Minibinder variants against a DUF4440 domain-containing protein

The target is a DUF4440 domain-containing protein from the Rhizobium/Agrobacterium group, possibly one domain of a longer chain.

Target sequence: MTAPKPLADHLLALETALQTREVRSSEEKLRELLAPEFREFGRSGLAYTFDDIVTHLVAETGQDDTSISDFSTTMLSDTIALATYRGTRVNDDGSRLFANRSSIWRLDPDGKWRMVFHQGTATE

The starting design, a 77-residue minibinder: SPYSEEEIKRFSDAELEAFVRQLIREFEDDSILPAKPAVFDEALFARFLEAIGITDPEVQARILRKAAELYEERARQ

Co-folded model of the target and the binder:
Amino acid sequence: MTAPKPLADHLLALETALQTREVRSSEEKLRELLAPEFREFGRSGLAYTFDDIVTHLVAETGQDDTSISDFSTTMLSDTIALATYRGTRVNDDGSRLFANRSSIWRLDPDGKWRMVFHQGTATE
Amino acid sequence: SPYSEEEIKRFSDAELEAFVRQLIREFEDDSILPAKPAVFDEALFARFLEAIGITDPEVQARILRKAAELYEERARQ
Repeated sequence: MTAPKPLADHLLALETALQTREVRSSEEKLRELLAPEFREFGRSGLAYTFDDIVTHLVAETGQDDTSISDFSTTMLSDTIALATYRGTRVNDDGSRLFANRSSIWRLDPDGKWRMVFHQGTATE
Repeated sequence: SPYSEEEIKRFSDAELEAFVRQLIREFEDDSILPAKPAVFDEALFARFLEAIGITDPEVQARILRKAAELYEERARQ
């Protein structure tokens, strides 16, 4: 069930890349990492589609510091992985927000892993 | 929200600003791909307010005006 270390390292790198301005400011790079049917339930309970995310992110001019800890990966099938982790964001005033986050990654026919689903839950 | 909508209606401008700054922080961390948009997306922010239980139109309008001001201020910096 636990993902092989090379795959787990790869998925962590993809999750980390999604936190960079380079990826977040490029619709092309987002399409390399997010499936066209991507959906997310936010910390607030708001549901996001791929189009919501791309429109919001492409207009971005900056971001706060974010980090990933406690990253864990479980194979649900040969082509489906569940990633879970703790997300931390440091706001402009030094305050911190925490969330437990989960992602479902799929290996697509073109050989790329794409995120199909994400959900964050606020925590301490 | 730690505040009722009646309490929010009674906020001074300074109290409203502090509250809306915190709402913006939470909104910008709501998604896995948190963002600091250059242009205020009022429609998306209103959907966020509904999701967290702020539904009174007078309260929403006051919050949305303050959020727009804060986004414009940030864009000038």

The site spans helices, strands and loops of the target, mixing arginines (R43, R89, R101) with polar (S44, Y48, H56) and hydrophobic residues (L18, I53, M115). The binder meets it with helices 2 and 3 and their connecting loop. All structures and binding effects here are computed, not measured. Each variant replaces binder residues in the running best, initially the starting design, and is compared with it.

1. K36R replaces a loop lysine that makes backbone hydrogen bonds with target T61 and G62 and a salt bridge with D64. Predicted affinity is about the same, and lysine stays. The arginine gives up those contacts and pairs with target D92, apparently an even trade.

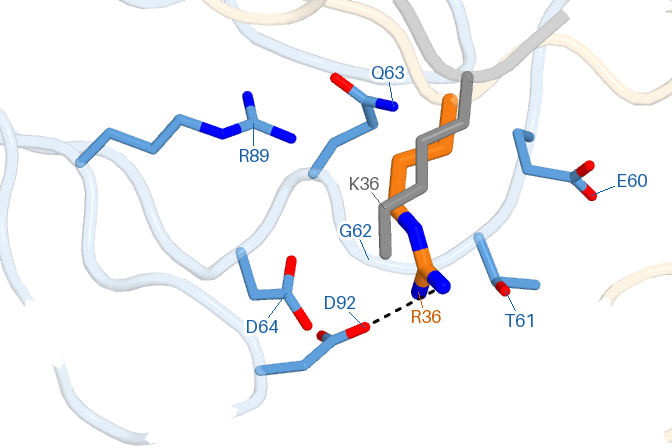
K36R near target T61, G62, D64 and D92, with the old side chain gray, the new one orange and target residues blue. These views use one predicted model apiece and draw its polar contacts as dashes; a bond that most other predictions lack is treated as absent in the text.

2. D30K reverses the charge of a loop aspartate hydrogen-bonded to target S44, Y48 and the backbone of R43 and S44. The variant is far less likely to bind, by the model, and is dropped. It cannot be placed reliably on the target. Lysine probably fails to replace a short hydrogen-bond acceptor, and it brings positive charge near target R43.

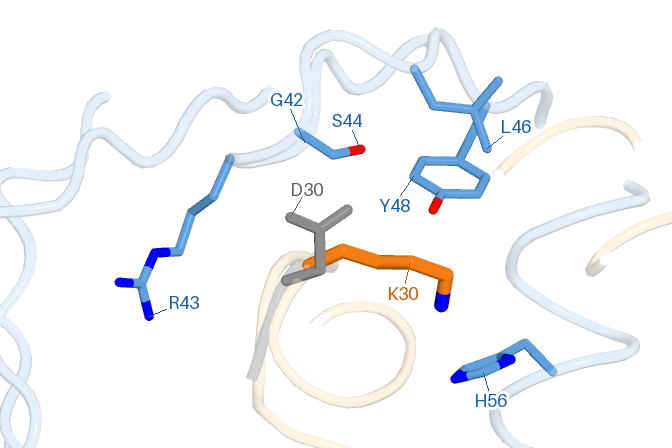
D30K beside target R43, S44 and Y48.

3. P37Q replaces a loop proline resting against target H56. Predicted binding changes little, so proline remains. Glutamine hydrogen-bonds to that histidine, but salt bridges to target D92 and R101 disappear elsewhere, perhaps cancelling the gain.

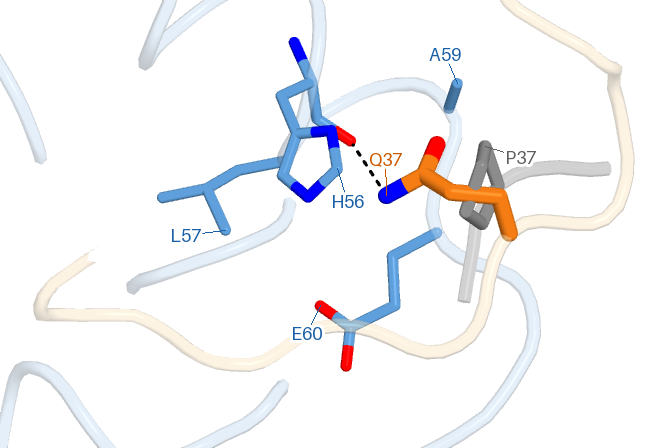
P37Q with target H56 and A59.

4. D29F, D30L and L33Q come together. Binder D29, in helix 2, forms salt bridges with target R43 and R101, D30 bonds around target S44, and L33 lies against target L18, I53 and L57. Predicted affinity decreases sharply, and the set is discarded. No dependable binding geometry emerges. Losing the binder's D30 could suffice, given variant 2, but the effects cannot be separated.

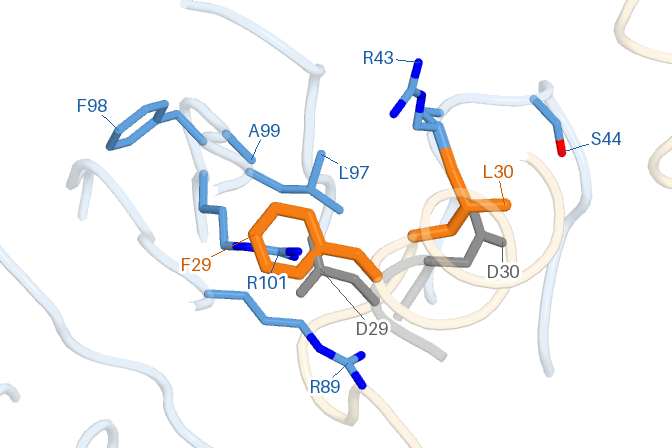
D30L and D29F among target R43, S44, R89 and R101.

5. E72A replaces a helix 4 glutamate with no lasting target contact. The variant is about as likely to bind, by the model, and is not kept. Alanine also stays clear of the target, which probably explains the indifference.

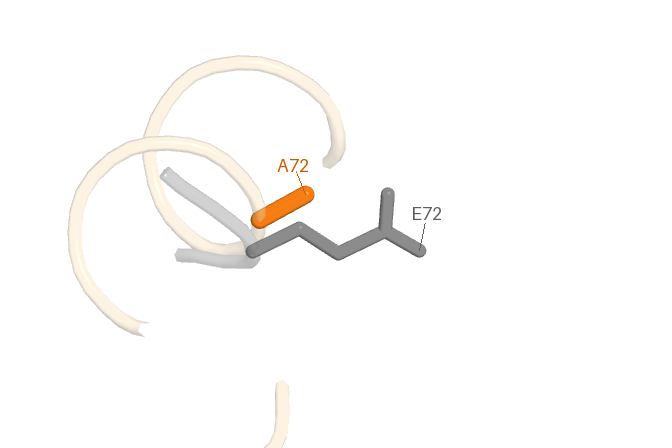
E72A, with no target residue close enough to draw.

6. P34G removes a loop proline that touches target R89 and bonds through its backbone to R24. Predicted affinity holds roughly level, and proline is retained. Glycine preserves the backbone bond, suggesting that the ring is dispensable here.

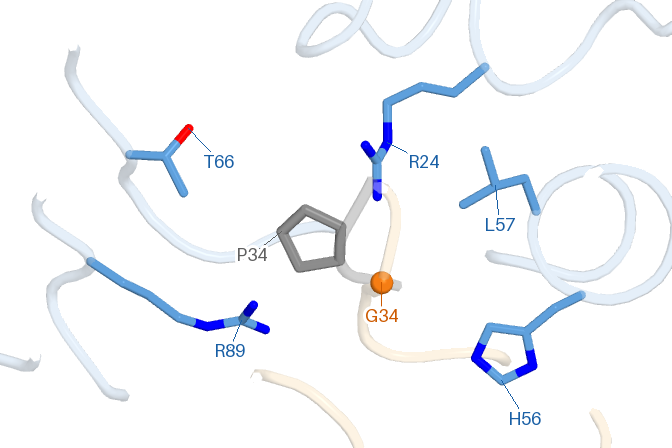
P34G near target R24 and R89.

7. A51M enlarges a helix 3 alanine in contact with target S44 and L46. This is predicted to leave binding much as it is, so alanine stays. Methionine also reaches target G45; there seems to be room, but little reward for filling it.

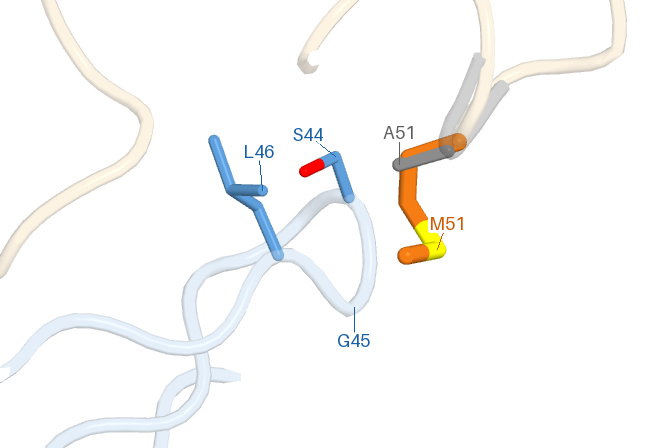
A51M alongside target S44, G45 and L46.

8. E26L, D30G and I32L alter a helix 2 glutamate grazing target L97, the aspartate bonded around target S44, and a loop isoleucine against target E40, M115 and H118. The combination is predicted to weaken binding greatly and is rejected. Its position on the target is too uncertain to assign contacts. Removal of the binder's D30 is again a plausible cause, though not isolated.

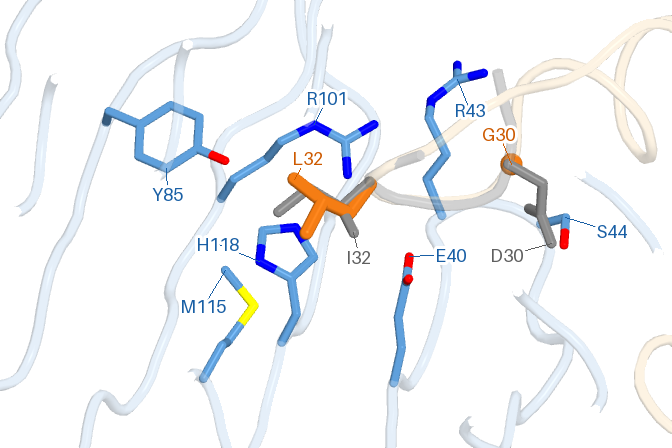
I32L and D30G with target E40, S44, M115 and H118.

9. K36H replaces the loop lysine that lies along target G62 and Q63 and pairs with D64. The variant is predicted to bind more tightly and becomes the running best. Histidine keeps the backbone bond to target T61 and hydrogen-bonds to R89. A compact, mostly neutral ring may suit this mixed-charge patch better than lysine or arginine.

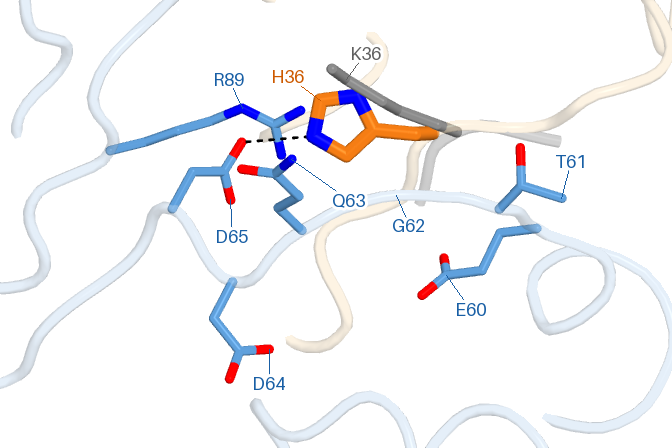
K36H near target T61, G62, D64 and R89.

10. R25D, A35L and F48Q change a helix 2 arginine paired with target D92 and D93, a loop alanine whose backbone bonds to target R89, and a helix 3 phenylalanine against target S44. Predicted affinity increases, and all three carry forward. The aspartate hydrogen-bonds to target N91 and, through its backbone, R89; leucine reaches target L57; glutamine bonds to target Y48. Both polar contacts and added packing may help, but no single replacement can be credited.

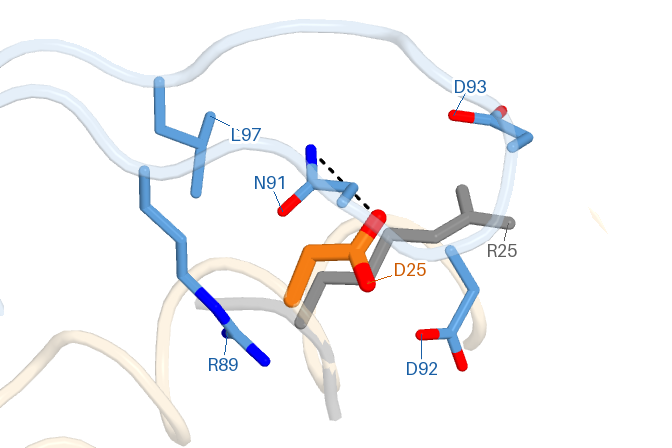
R25D beside target R89, N91, D92 and D93.

11. D29G removes the helix 2 side chain that lies against target R43 and R89 and forms salt bridges with R43 and R101. The variant is predicted to bind more weakly and is set aside. Glycine retains only the backbone bond to target R101. Lost side-chain contact and a more flexible helix are both plausible causes.

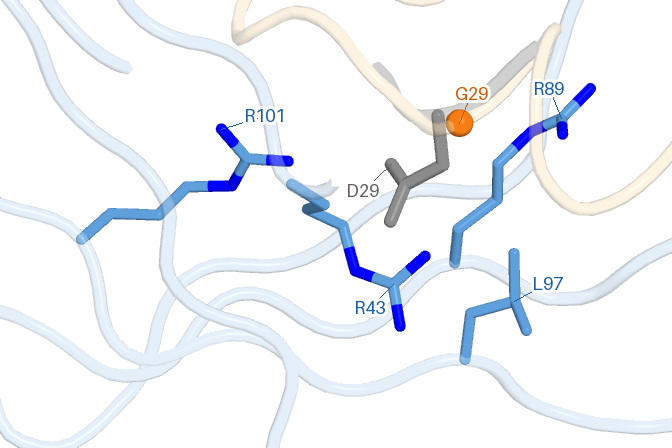
D29G with target R43, R89 and R101.

12. D25E, A38V and Q48I replace the aspartate bonded to target R89 and N91, a loop alanine currently without a stable contact, and the glutamine bonded to target Y48. Predicted affinity decreases, leaving the running best unchanged. Glutamate pairs with target R89 but approaches the like-charged D92, valine finds no steady partner, and isoleucine only brushes the surface. Repulsion or the lost bond to target Y48 could be responsible.

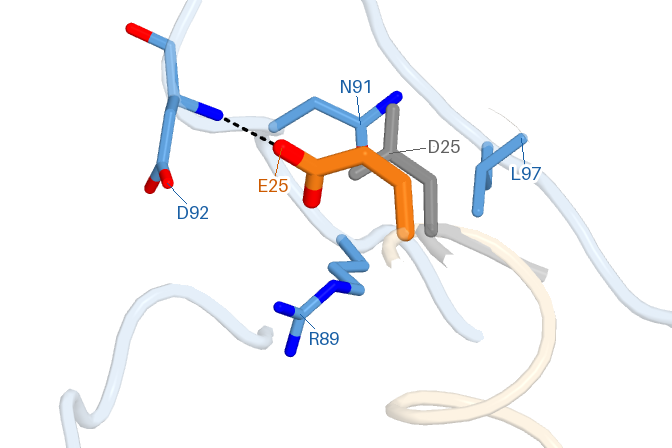
D25E near target R89, N91 and D92.

13. D29F, now alone, replaces the aspartate paired with target R43 and R101. It is predicted to strengthen binding and joins the running best. Phenylalanine keeps the backbone bond to target R101 and nestles against R43, T66, G87 to R89 and L97 to A99. Broad packing apparently outweighs the lost salt bridges, and binder E26 now pairs with target R43. This suggests that the other replacements drive the loss in variant 4, although the background differs.

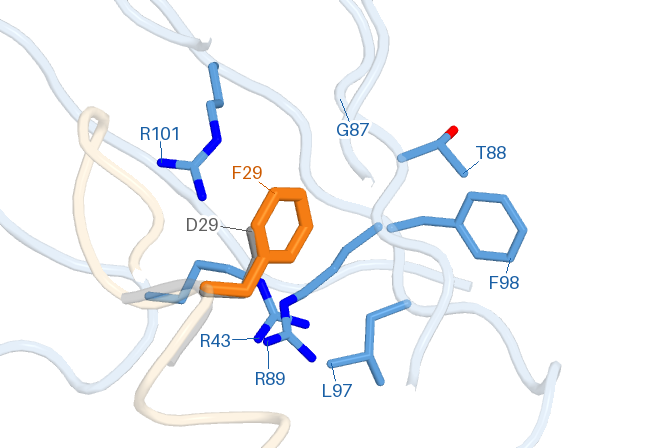
D29F among target R43, G87, R89, L97 and F98.

14. H36Q, P37V and L44Y replace the histidine now bonded to target E60, T61 and D92, a proline skimming target V58 to T61, and a helix 3 leucine against target H56. By the model, this variant is much less likely to bind, and it is dropped. Glutamine shifts to target E60 and G62, valine touches target A59 and E60, and tyrosine bonds to target Y48. Losing the histidine's network may matter, though the other replacements could contribute.

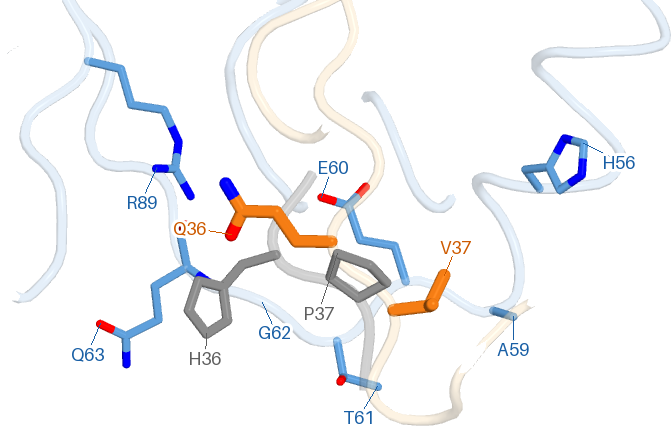
H36Q and P37V along target A59, E60, T61 and G62.

15. I32P replaces the loop isoleucine that contacts target M115 and H118 and bonds through its backbone to E40. Predicted affinity decreases steeply, so isoleucine stays. Proline touches target R101 and H118 but loses E40 and M115, while binder L33 leaves target L30 and I53. Proline's rigid ring and missing backbone NH probably disturb the seating of the loop.

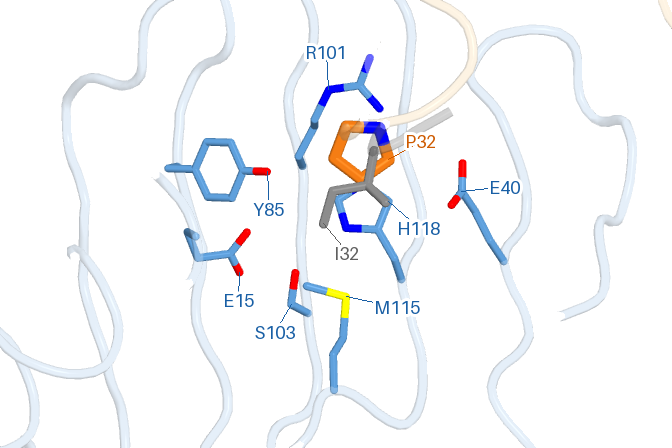
I32P with target E40, R101, M115 and H118.

16. I32L, H36R and L44S replace the isoleucine on target M115 and H118, the histidine bonded to target E60, T61 and D92, and the leucine on target H56. Together they are predicted to weaken binding, and none is kept. The new leucine preserves the isoleucine's contacts, and arginine holds target T61 and pairs with D92 but loses E60. Serine scarcely reaches target H56, which also loses binder D41. Reduced contact there is one possible cause.

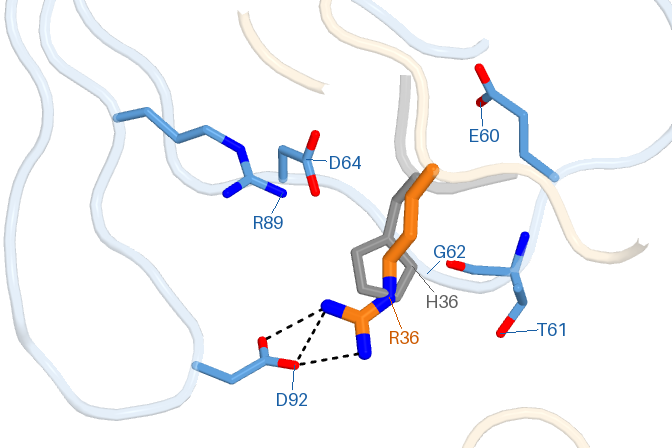
H36R near target E60, T61 and D92.

The overall best is variant 13, carrying R25D, D29F, A35L, K36H and F48Q. It is far more likely to bind than the starting design, by the model, and its interface is predicted with confidence.

Final sequence: SPYSEEEIKRFSDAELEAFVRQLIDEFEFDSILPLHPAVFDEALFARQLEAIGITDPEVQARILRKAAELYEERARQ

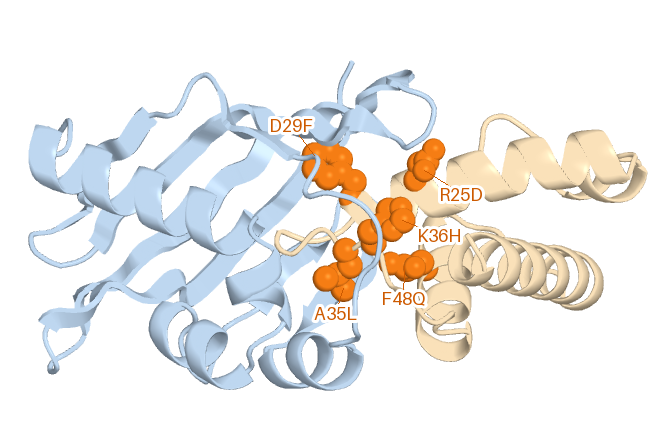
The final complex, with the target pale blue, the binder pale orange and side chains that differ from the start as orange spheres.

The predictions favor an interface centered on the end of the binder's helix 2 and the following loop. Position 29 does best with a large aromatic side chain against the target's strands, position 30 with aspartate bonding to target R43, S44 and Y48, and position 36 with histidine near target T61 and D92. Position 32 appears to need a hydrophobic side chain for target M115 and H118, plus a backbone able to bond to E40. Binder D25, L35 and Q48 are favored as a group. Leucines at 33 and 44 seem worth keeping for their packing, although they are replaced only in combinations.

The predictions argue most strongly against replacing the binder's D30 or putting proline at 32, and also against glycine at 29. Extra contacts alone do not assure a predicted gain, as glutamine at 37 and methionine at 51 show.